Fitting an antibody Fv to a bacterial DUF167 domain

An aspartate projected from a short loop at the end of a β-strand in the target, a bacterial DUF167 domain-containing protein. Together with that strand and a neighbouring helix, it formed the site for an antibody Fv. All structures and binding outcomes described here came from computation rather than experiment.

Target sequence: MQKKISVAVKTGSKIEGYKILDDGTLKISIKERPVENKANEAVIRKIAEIYDTPKNKITIKTGLKSKNKIVVIDE

Starting Fv: VH: EVQLVESGGGVVQPGRSLRLSCAASGFTLGEHAMHWVRQAPGKGLEWVAVILAGGGNKYYADSVKGRFTISRDNSKSTLYLQMNNLRAEDTAVYYCAREKDHEEDYRYGSDPGLLYWGQGTLVTVSS VL: QSVLTQPPSVSAAPGQKVTISCSGSSSLLGNGAVSWYQQLPGTAPKLLIYDSSKRPSGIPDRFSGSKSGTSATLGITGLQTGDEADYYCGTLDPRTMTFVFGGGTKLTVL

In silico complex, binder last:
């Protein structure tokens, strides 16, 4: 069973956080700078925390180099 | 001013269907997540369903999945709850609710809460 | 019973302070925020607290909220007889995109 999540990422923030917008988009603010590997690793880690799921079940399906991503959680 | 007014409640027999309406004014219905919440007589609040803004993804409490359908007609500014195969435990006052607008501040997760509520409409399921 | 646990009742005298707790699992409250609702007899619920600690417009500052770990607390100071009501905590479960309420707490002002 897979869950698809639209994710909007704000990088380089002093304060980390998230919100789920009215349309279901997960908006995440992370401290990491927009260096793709570091930001993407942080996104996966935060999603794992928010959704209480192991990181190895989380895949960035589209948008590896974009602030707007589609993330899949395998359950 | 945001206003929500429910209607369509009444007495129905088990196994029958009923459709509730929630007339919305003071905002654009399709731009907001909209909820149904119910409360059985003398009991606590139970969340029932949400329809999200935009594309209108829908989510339901386990107790109503497969029986209830949330929907909306943006041109009529009206939210609906179609309730099929009603059971005695569905007896409750049904409220529609809208979330508070989200703040720009992101600290440790965000829950704007359900700020706007209607007055409710009573559904009684009895033989 | 409810996935968010509240005491069934609390009581205090007029002018006193009371707190109402709400606890849940780490998956619900560890990273999530809590909202609080007041329901006066015969009325619809009213939002008192959102984002765990913020008050919407029109809510007096004698109502306060906090959250630590998997426990959230509603505080009410300067109790008035008009505060007699049922109080609910609520939170969004992002895993299922469903909202959940606590079982409710009846506040009696003696």
């Amino acid at each position: 069973m897979q869950k698809k999540i639209s994710v909007a990422v704000k990088t380089g923030s002093k304060i980390e956080g998230y919100k789920i917008l009215d349309d279901g988009t997960l908006k995440i603010s992370i401290k990491e700078r927009p260096v793709e590997n570091k930001a993407n690793e942080a996104v996966i880690r935060k999603i794992a925390e928010i959704y209480d799921t192991p990181k190895n079940k989380i895949t960035i399906k589209t948008g590896l180099k974009s602030k707007n991503k589609i993330v899949v959680i395998d359950e | 001013e945001v206003q929500l007014v429910e209607s369509g409640g009444g007495v129905v027999q088990p196994g029958r269907s009923l459709r509730l309406s929630c007339a919305a004014s003071g905002f654009t219905l399709g731009e907001h997540a909209m909820h149904w919440v119910r409360q059985a007589p003398g009991k606590g609040l139970e969340w029932v369903a949400v329809i999200l803004a935009g594309g209108g993804n829908k989510y339901y409490a386990d107790s109503v999945k497969g029986r209830f359908t949330i929907s909306r007609d943006n041109s009529k500014s009206t939210l609906y709850l179609q309730m099929n195969n009603l059971r005695a435990e569905d007896t409750a006052v049904y409220y529609c609710a809208r979330e508070k607008d989200h703040e720009e501040d992101y600290r440790y997760g965000s829950d704007p809460g359900l700020l706007y509520w209607g007055q409710g409409t009573l559904v009684t399921v009895s033989s | 019973q409810s996935v968010l646990t509240q005491p069934p009742s609390v009581s205090a005298a007029p002018g006193q302070k009371v707190t109402i707790s709400c606890s849940g699992s780490s998956s619900l409250l560890g990273n999530g925020a809590v909202s609080w609702y007041q329901q006066l007899p015969g009325t619809a619920p009213k939002l008192l607290i959102y984002d765990s600690s913020k008050r919407p417009s029109g809510i007096p500052d004698r109502f306060s909220g906090s959250k630590s770990g998997t426990s959230a607390t509603l505080g009410i100071t300067g109790l008035q007889t008009g505060d007699e009501a049922d109080y609910y905590c609520g939170t969004l479960d992002p895993r299922t995109m469903t909202f959940v309420f606590g079982g409710g707490t009846k506040l009696t002002v003696l």

Numbering runs sequentially along each chain. Binder residues are marked HC (heavy chain) or LC (light chain), and unmarked residues belong to the target. In the starting model, the HC loops surrounded the aspartate, D22, and CDR-H3 lay along the G17–I20 strand. The LC reached K3, I20 and the stretch from E49 to D52. Each trial was compared with the parent sequence, the best design up to that point.

Trial 1 made HC A33S in CDR-H1. Once it was introduced, the binder was predicted to bind far more loosely. The alanine had packed against D22 and hydrogen-bonded to it through the backbone, whereas the serine variant could not be docked with confidence. A snug fit may have left little room for a hydroxyl, though no reliable structure showed this. The alanine stayed.

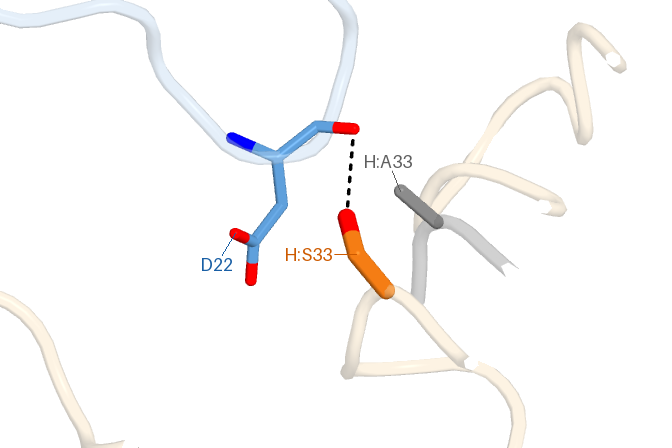
HC A33S beside D22, with the old side chain in gray, the new one in orange and the target in blue. Each close-up shows one of several predicted models, with close polar atoms joined by dashes; a bond that most other predictions lack is treated as absent in the text.

Trial 2 made HC E99T in CDR-H3. Benchmarked against the parent sequence, the variant ranked far higher for predicted binding. The glutamate had held a negative charge close to D22, and the threonine offered a hydrogen bond instead. Exchanging repulsion for a neutral donor probably explained the gain, and the variant became the parent sequence.

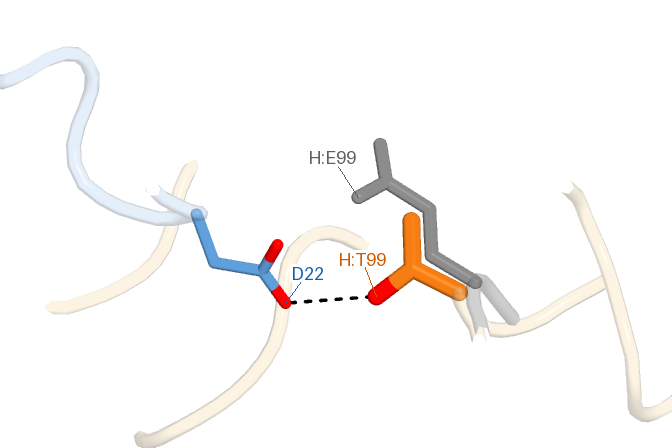
HC E99T next to target D22.

Trial 3 changed the same position with HC T99N. In comparison to the parent sequence, the binder showed essentially no change in predicted affinity. Asparagine also hydrogen-bonded to D22, suggesting that a small, uncharged donor mattered more than its exact shape. The threonine was retained.

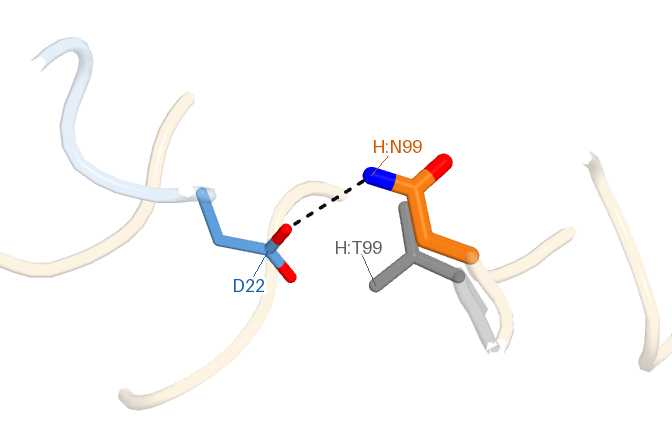
HC T99N next to target D22.

Trial 4 reversed a charge in CDR-H3 with HC D105K. With this mutation in place, the binder was expected to bind about as before. Neither side chain made a lasting contact with the target, which was consistent with the indifference to charge. The mutation was not kept.

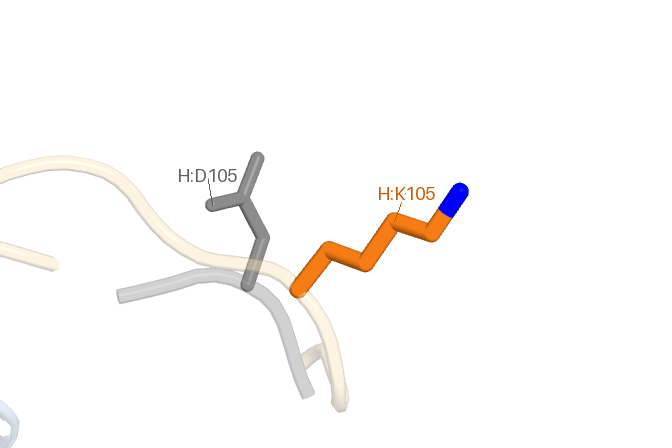
HC D105K, with no target residue near enough to be drawn.

Trial 5 combined HC A33V + E104R + R107N + Y108R, the last three in CDR-H3. Set against the parent sequence, the variant ranked lower for predicted binding. HC V33 still packed on D22 but lacked the backbone hydrogen bond. HC position 104 lost its slight contact with K19, position 107 moved from I15 to K27, and position 108 brushed L21 instead of G17 and Y18. The whole binder shifted, giving up the HC T99 bond to D22 and the CDR-H2 packing on D23, although LC N31 gained a bond to K46. No single mutation could be blamed, and all were discarded.

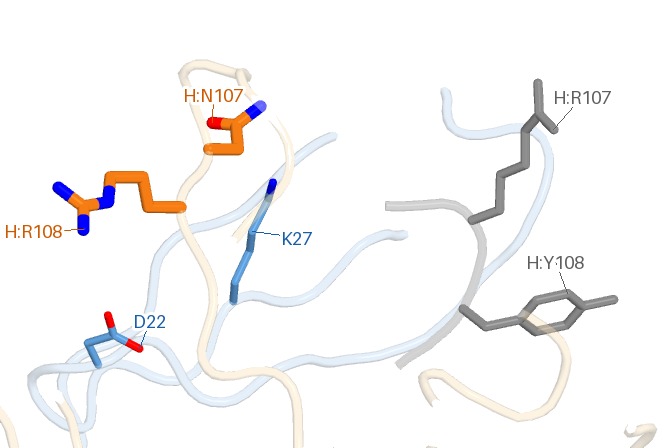
HC R107N + Y108R with D22 and K27, the old binder laid onto the new pose.

Trial 6 joined HC G109H + S110H in CDR-H3 to LC P94N + R95Y in CDR-L3. Relative to the parent sequence, the binder showed a large predicted loss of affinity, and no dependable complex emerged. HC G109 had grazed Y18, while HC S110 had paired with the Y18 backbone and packed on K19. LC P94 and R95 had both bonded to K3 through their backbones, packing on I50 and Y51 respectively. Replacing glycine and proline can reshape loops, but the cause was not isolated. The parent sequence stood.

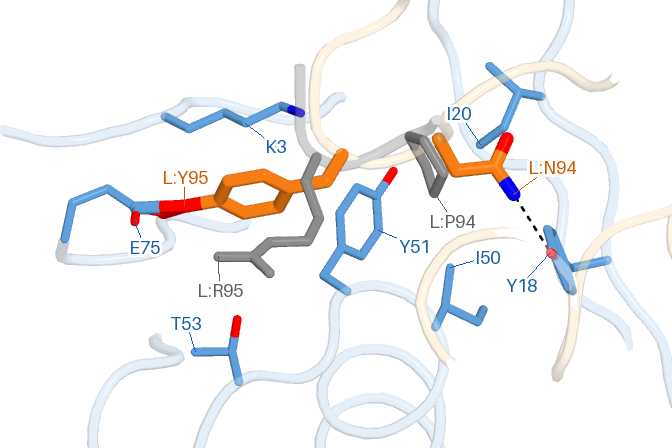
LC P94N + R95Y among target residues including K3, I50, Y51 and E75.

Trial 7 made HC R107E. Once this charge was reversed, the binder was predicted to bind more loosely. The arginine had packed on I15, but the glutamate only skimmed S13, I15, E16 and G17, and LC S27 lost its contact with D52. A shorter, acidic side chain probably suited a loop containing E16 poorly. The arginine stayed.

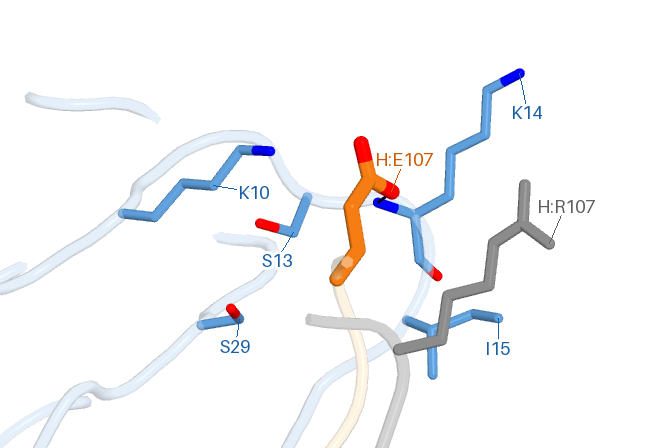
HC R107E near K10, S13, K14, I15 and S29, the old binder laid onto the new pose.

Trial 8 made LC N31H in CDR-L1. Benchmarked against the parent sequence, the variant ranked about equally for predicted binding. In the parent model the asparagine made only glancing contact with Y18 and E49. The histidine packed on E49 and bonded to Y18 through its backbone, yet these contacts brought no evident benefit, and the mutation was set aside.

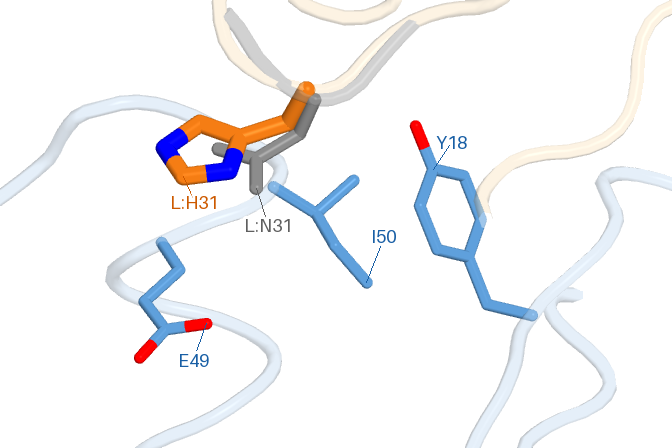
LC N31H beside Y18, E49 and I50.

Trial 9 combined HC H32R + D105K with LC G30K + N31H. In comparison to the parent sequence, the binder showed a gain in predicted affinity. LC H31 again engaged Y18 and E49. HC R32, in CDR-H1, only grazed D22, as the histidine had, and neither new lysine made steady contact. The contacts did not explain the gain, since the only new ones had been neutral in trial 8. Added positive charge may have complemented the acidic residues of the site, although HC D105K alone had made no difference. All four mutations entered the parent sequence.

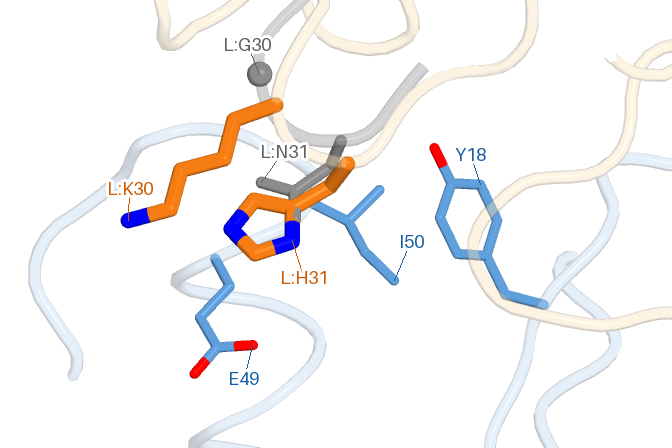
LC G30K + N31H with Y18, E49 and I50.

Trial 10 combined HC A53F + Y106F with LC S27G + R95Y. With these in place, the binder was expected to bind far more loosely. HC F53, in CDR-H2, kept the alanine's contacts with D22 and D23, and HC F106 kept the tyrosine's packing on G17, Y18, K19, K27 and S29. LC G27, in CDR-L1, largely let go of D52, while LC Y95 added packing on K3, Y51 and E75 and a bond to E75. Elsewhere, the bonds from HC T99 to D22 and LC P94 to K3 disappeared. Those losses may have outweighed the additions, but the mutation responsible was unknown. None was kept.

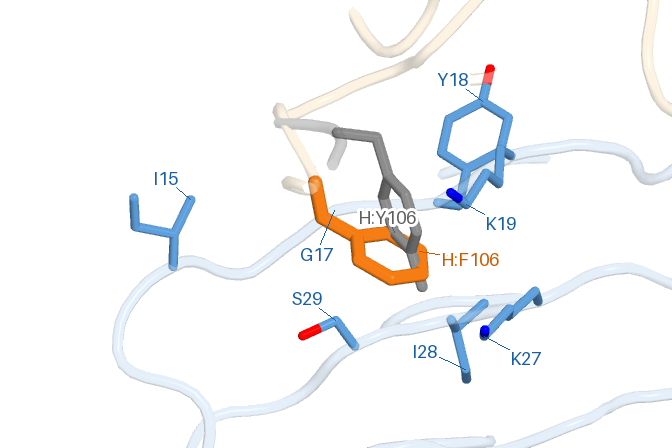
HC Y106F against target residues including G17, Y18, K19, K27 and S29.

Trial 11 shortened a CDR-H3 side chain with HC E103D. Measured against the parent sequence in the predictions, the variant ranked higher for binding. Both residues bonded to K19 through the backbone, so the local contact did not account for the difference. HC Y108 gained packing on K46, while HC H102, HC S110 and LC M97 lost packing on L21, K19 and I20 respectively. The loop may have settled more favorably, and the variant became the parent sequence.

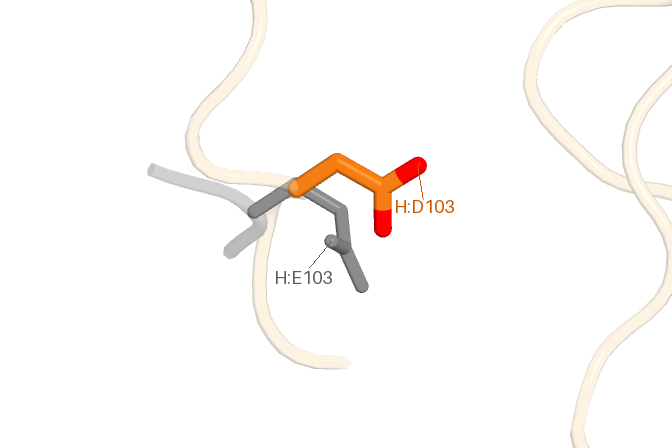
HC E103D, with no target residue near enough to be drawn.

Trial 12 made HC Y106T. Relative to the parent sequence, the binder showed a large predicted loss of affinity. The tyrosine had spread across G17, Y18, K19, K27 and S29, whereas the threonine reached only K19. HC R107 also lost its backbone pairing with Y18, and HC Y108 left G17 and K46. The broad ring apparently both covered the strands and supported its neighbours, and it was retained.

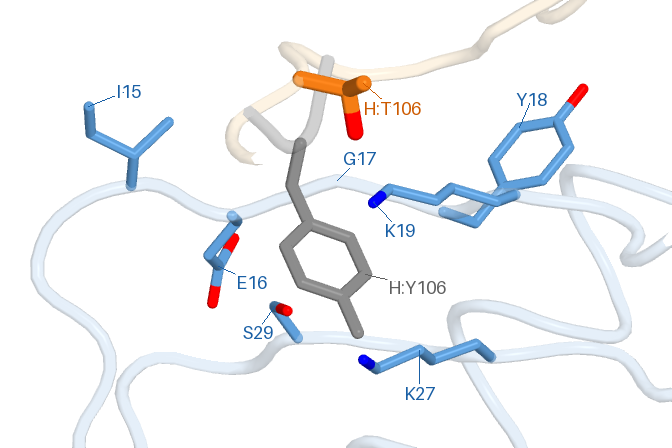
HC Y106T over target residues including G17, Y18, K19, K27 and S29.

Trial 13 combined HC Y106Q + R107Q with LC L92I + R95K in CDR-L3. Once these were introduced, the binder was predicted to bind far more loosely. The conservative LC mutations preserved the contacts with I20, K3 and Y51. HC Q106, however, traded the ring's packing for a backbone bond to K19, and HC Q107 lost the Y18 pairing and merely brushed S29. HC E104 lost its bond to K19, and HC Y108 released K46 and E49. The pattern echoed trial 12 without singling out one mutation. The parent sequence stood.

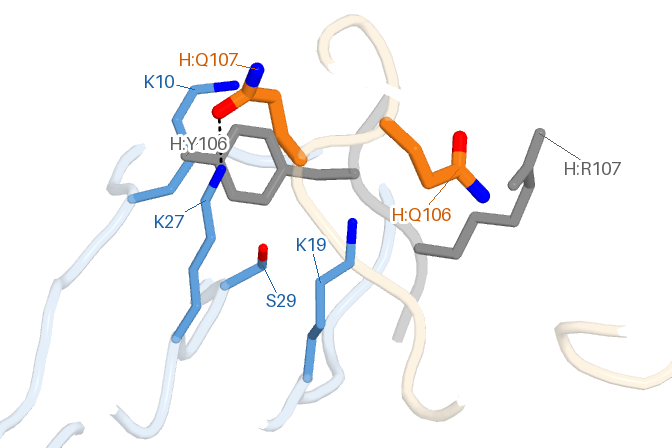
HC Y106Q + R107Q with K10, K19, K27 and S29, the old binder laid onto the new pose.

Trial 14 combined HC D103E + Y108W with LC G32A + R95D. Benchmarked against the parent sequence, the variant ranked far lower for predicted binding. HC D103E undid the mutation of trial 11 while keeping the K19 bond. HC Y108 had packed on G17, Y18, K46 and I50 and bonded to E49, but tryptophan retained only K46. LC A32, in CDR-L1, grazed Y18 as the glycine had. LC D95 formed a salt bridge with K3, yet left Y51 and lay near the like charge of E75, and LC P94 lost its K3 bond. Several changes could have contributed, and all were discarded.

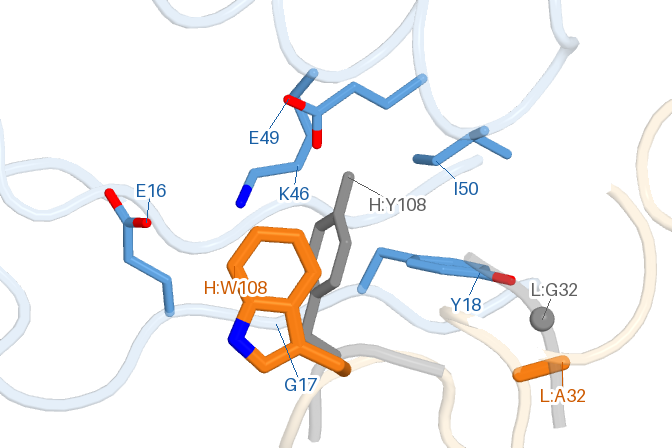
HC Y108W + LC G32A with E16, G17, Y18, K46, E49 and I50.

Trial 15 tested HC R107E in the current background. In comparison to the parent sequence, the binder showed a large loss of predicted affinity. The arginine now paired with the Y18 backbone, whereas the glutamate only skimmed E16, G17 and Y18, and HC Y108 lost its packing on Y18. Repulsion from E16 may have displaced the loop, in keeping with trial 7. The arginine stayed.

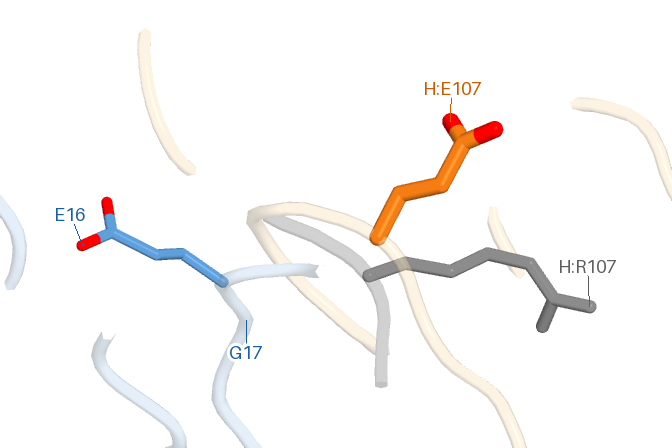
HC R107E near E16 and G17.

The best design overall came from trial 11 and carried HC H32R + E99T + E103D + D105K and LC G30K + N31H. It ranked far above the start for predicted binding. Its interface was modelled with confidence, and in this final model HC R32 formed a salt bridge with D22.

Final Fv: VH: EVQLVESGGGVVQPGRSLRLSCAASGFTLGERAMHWVRQAPGKGLEWVAVILAGGGNKYYADSVKGRFTISRDNSKSTLYLQMNNLRAEDTAVYYCARTKDHDEKYRYGSDPGLLYWGQGTLVTVSS VL: QSVLTQPPSVSAAPGQKVTISCSGSSSLLKHGAVSWYQQLPGTAPKLLIYDSSKRPSGIPDRFSGSKSGTSATLGITGLQTGDEADYYCGTLDPRTMTFVFGGGTKLTVL

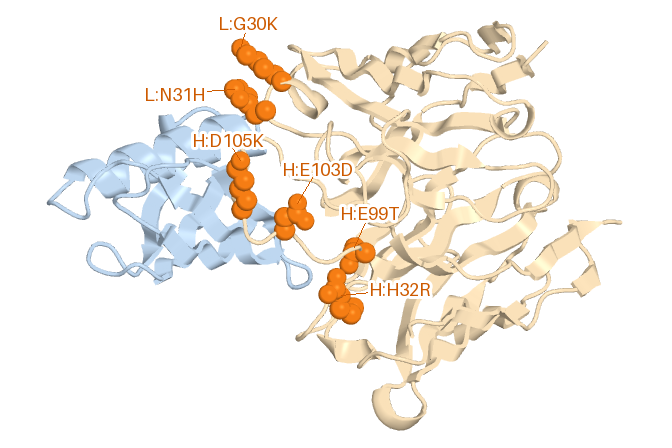
The final complex, with the target in pale blue, the binder in pale orange and side chains that differ from the start as orange spheres.

Around D22, the predictions favored alanine at HC 33 and a neutral hydrogen-bond donor, threonine or asparagine, at HC 99. Along the G17–K19 strand, they favored backbone bonds from CDR-H3, with aspartate at HC 103, a broad tyrosine ring at HC 106 and arginine at HC 107. The best design also kept HC Y108 bridging strand and helix, LC L92 on I20, and LC P94 and R95 against K3, I50 and Y51, although these positions were varied only in combinations. The predictions disfavored acidic side chains facing D22 or E16, serine at HC 33 and loss of the ring at HC 106, and added contacts did not by themselves bring higher predicted affinity.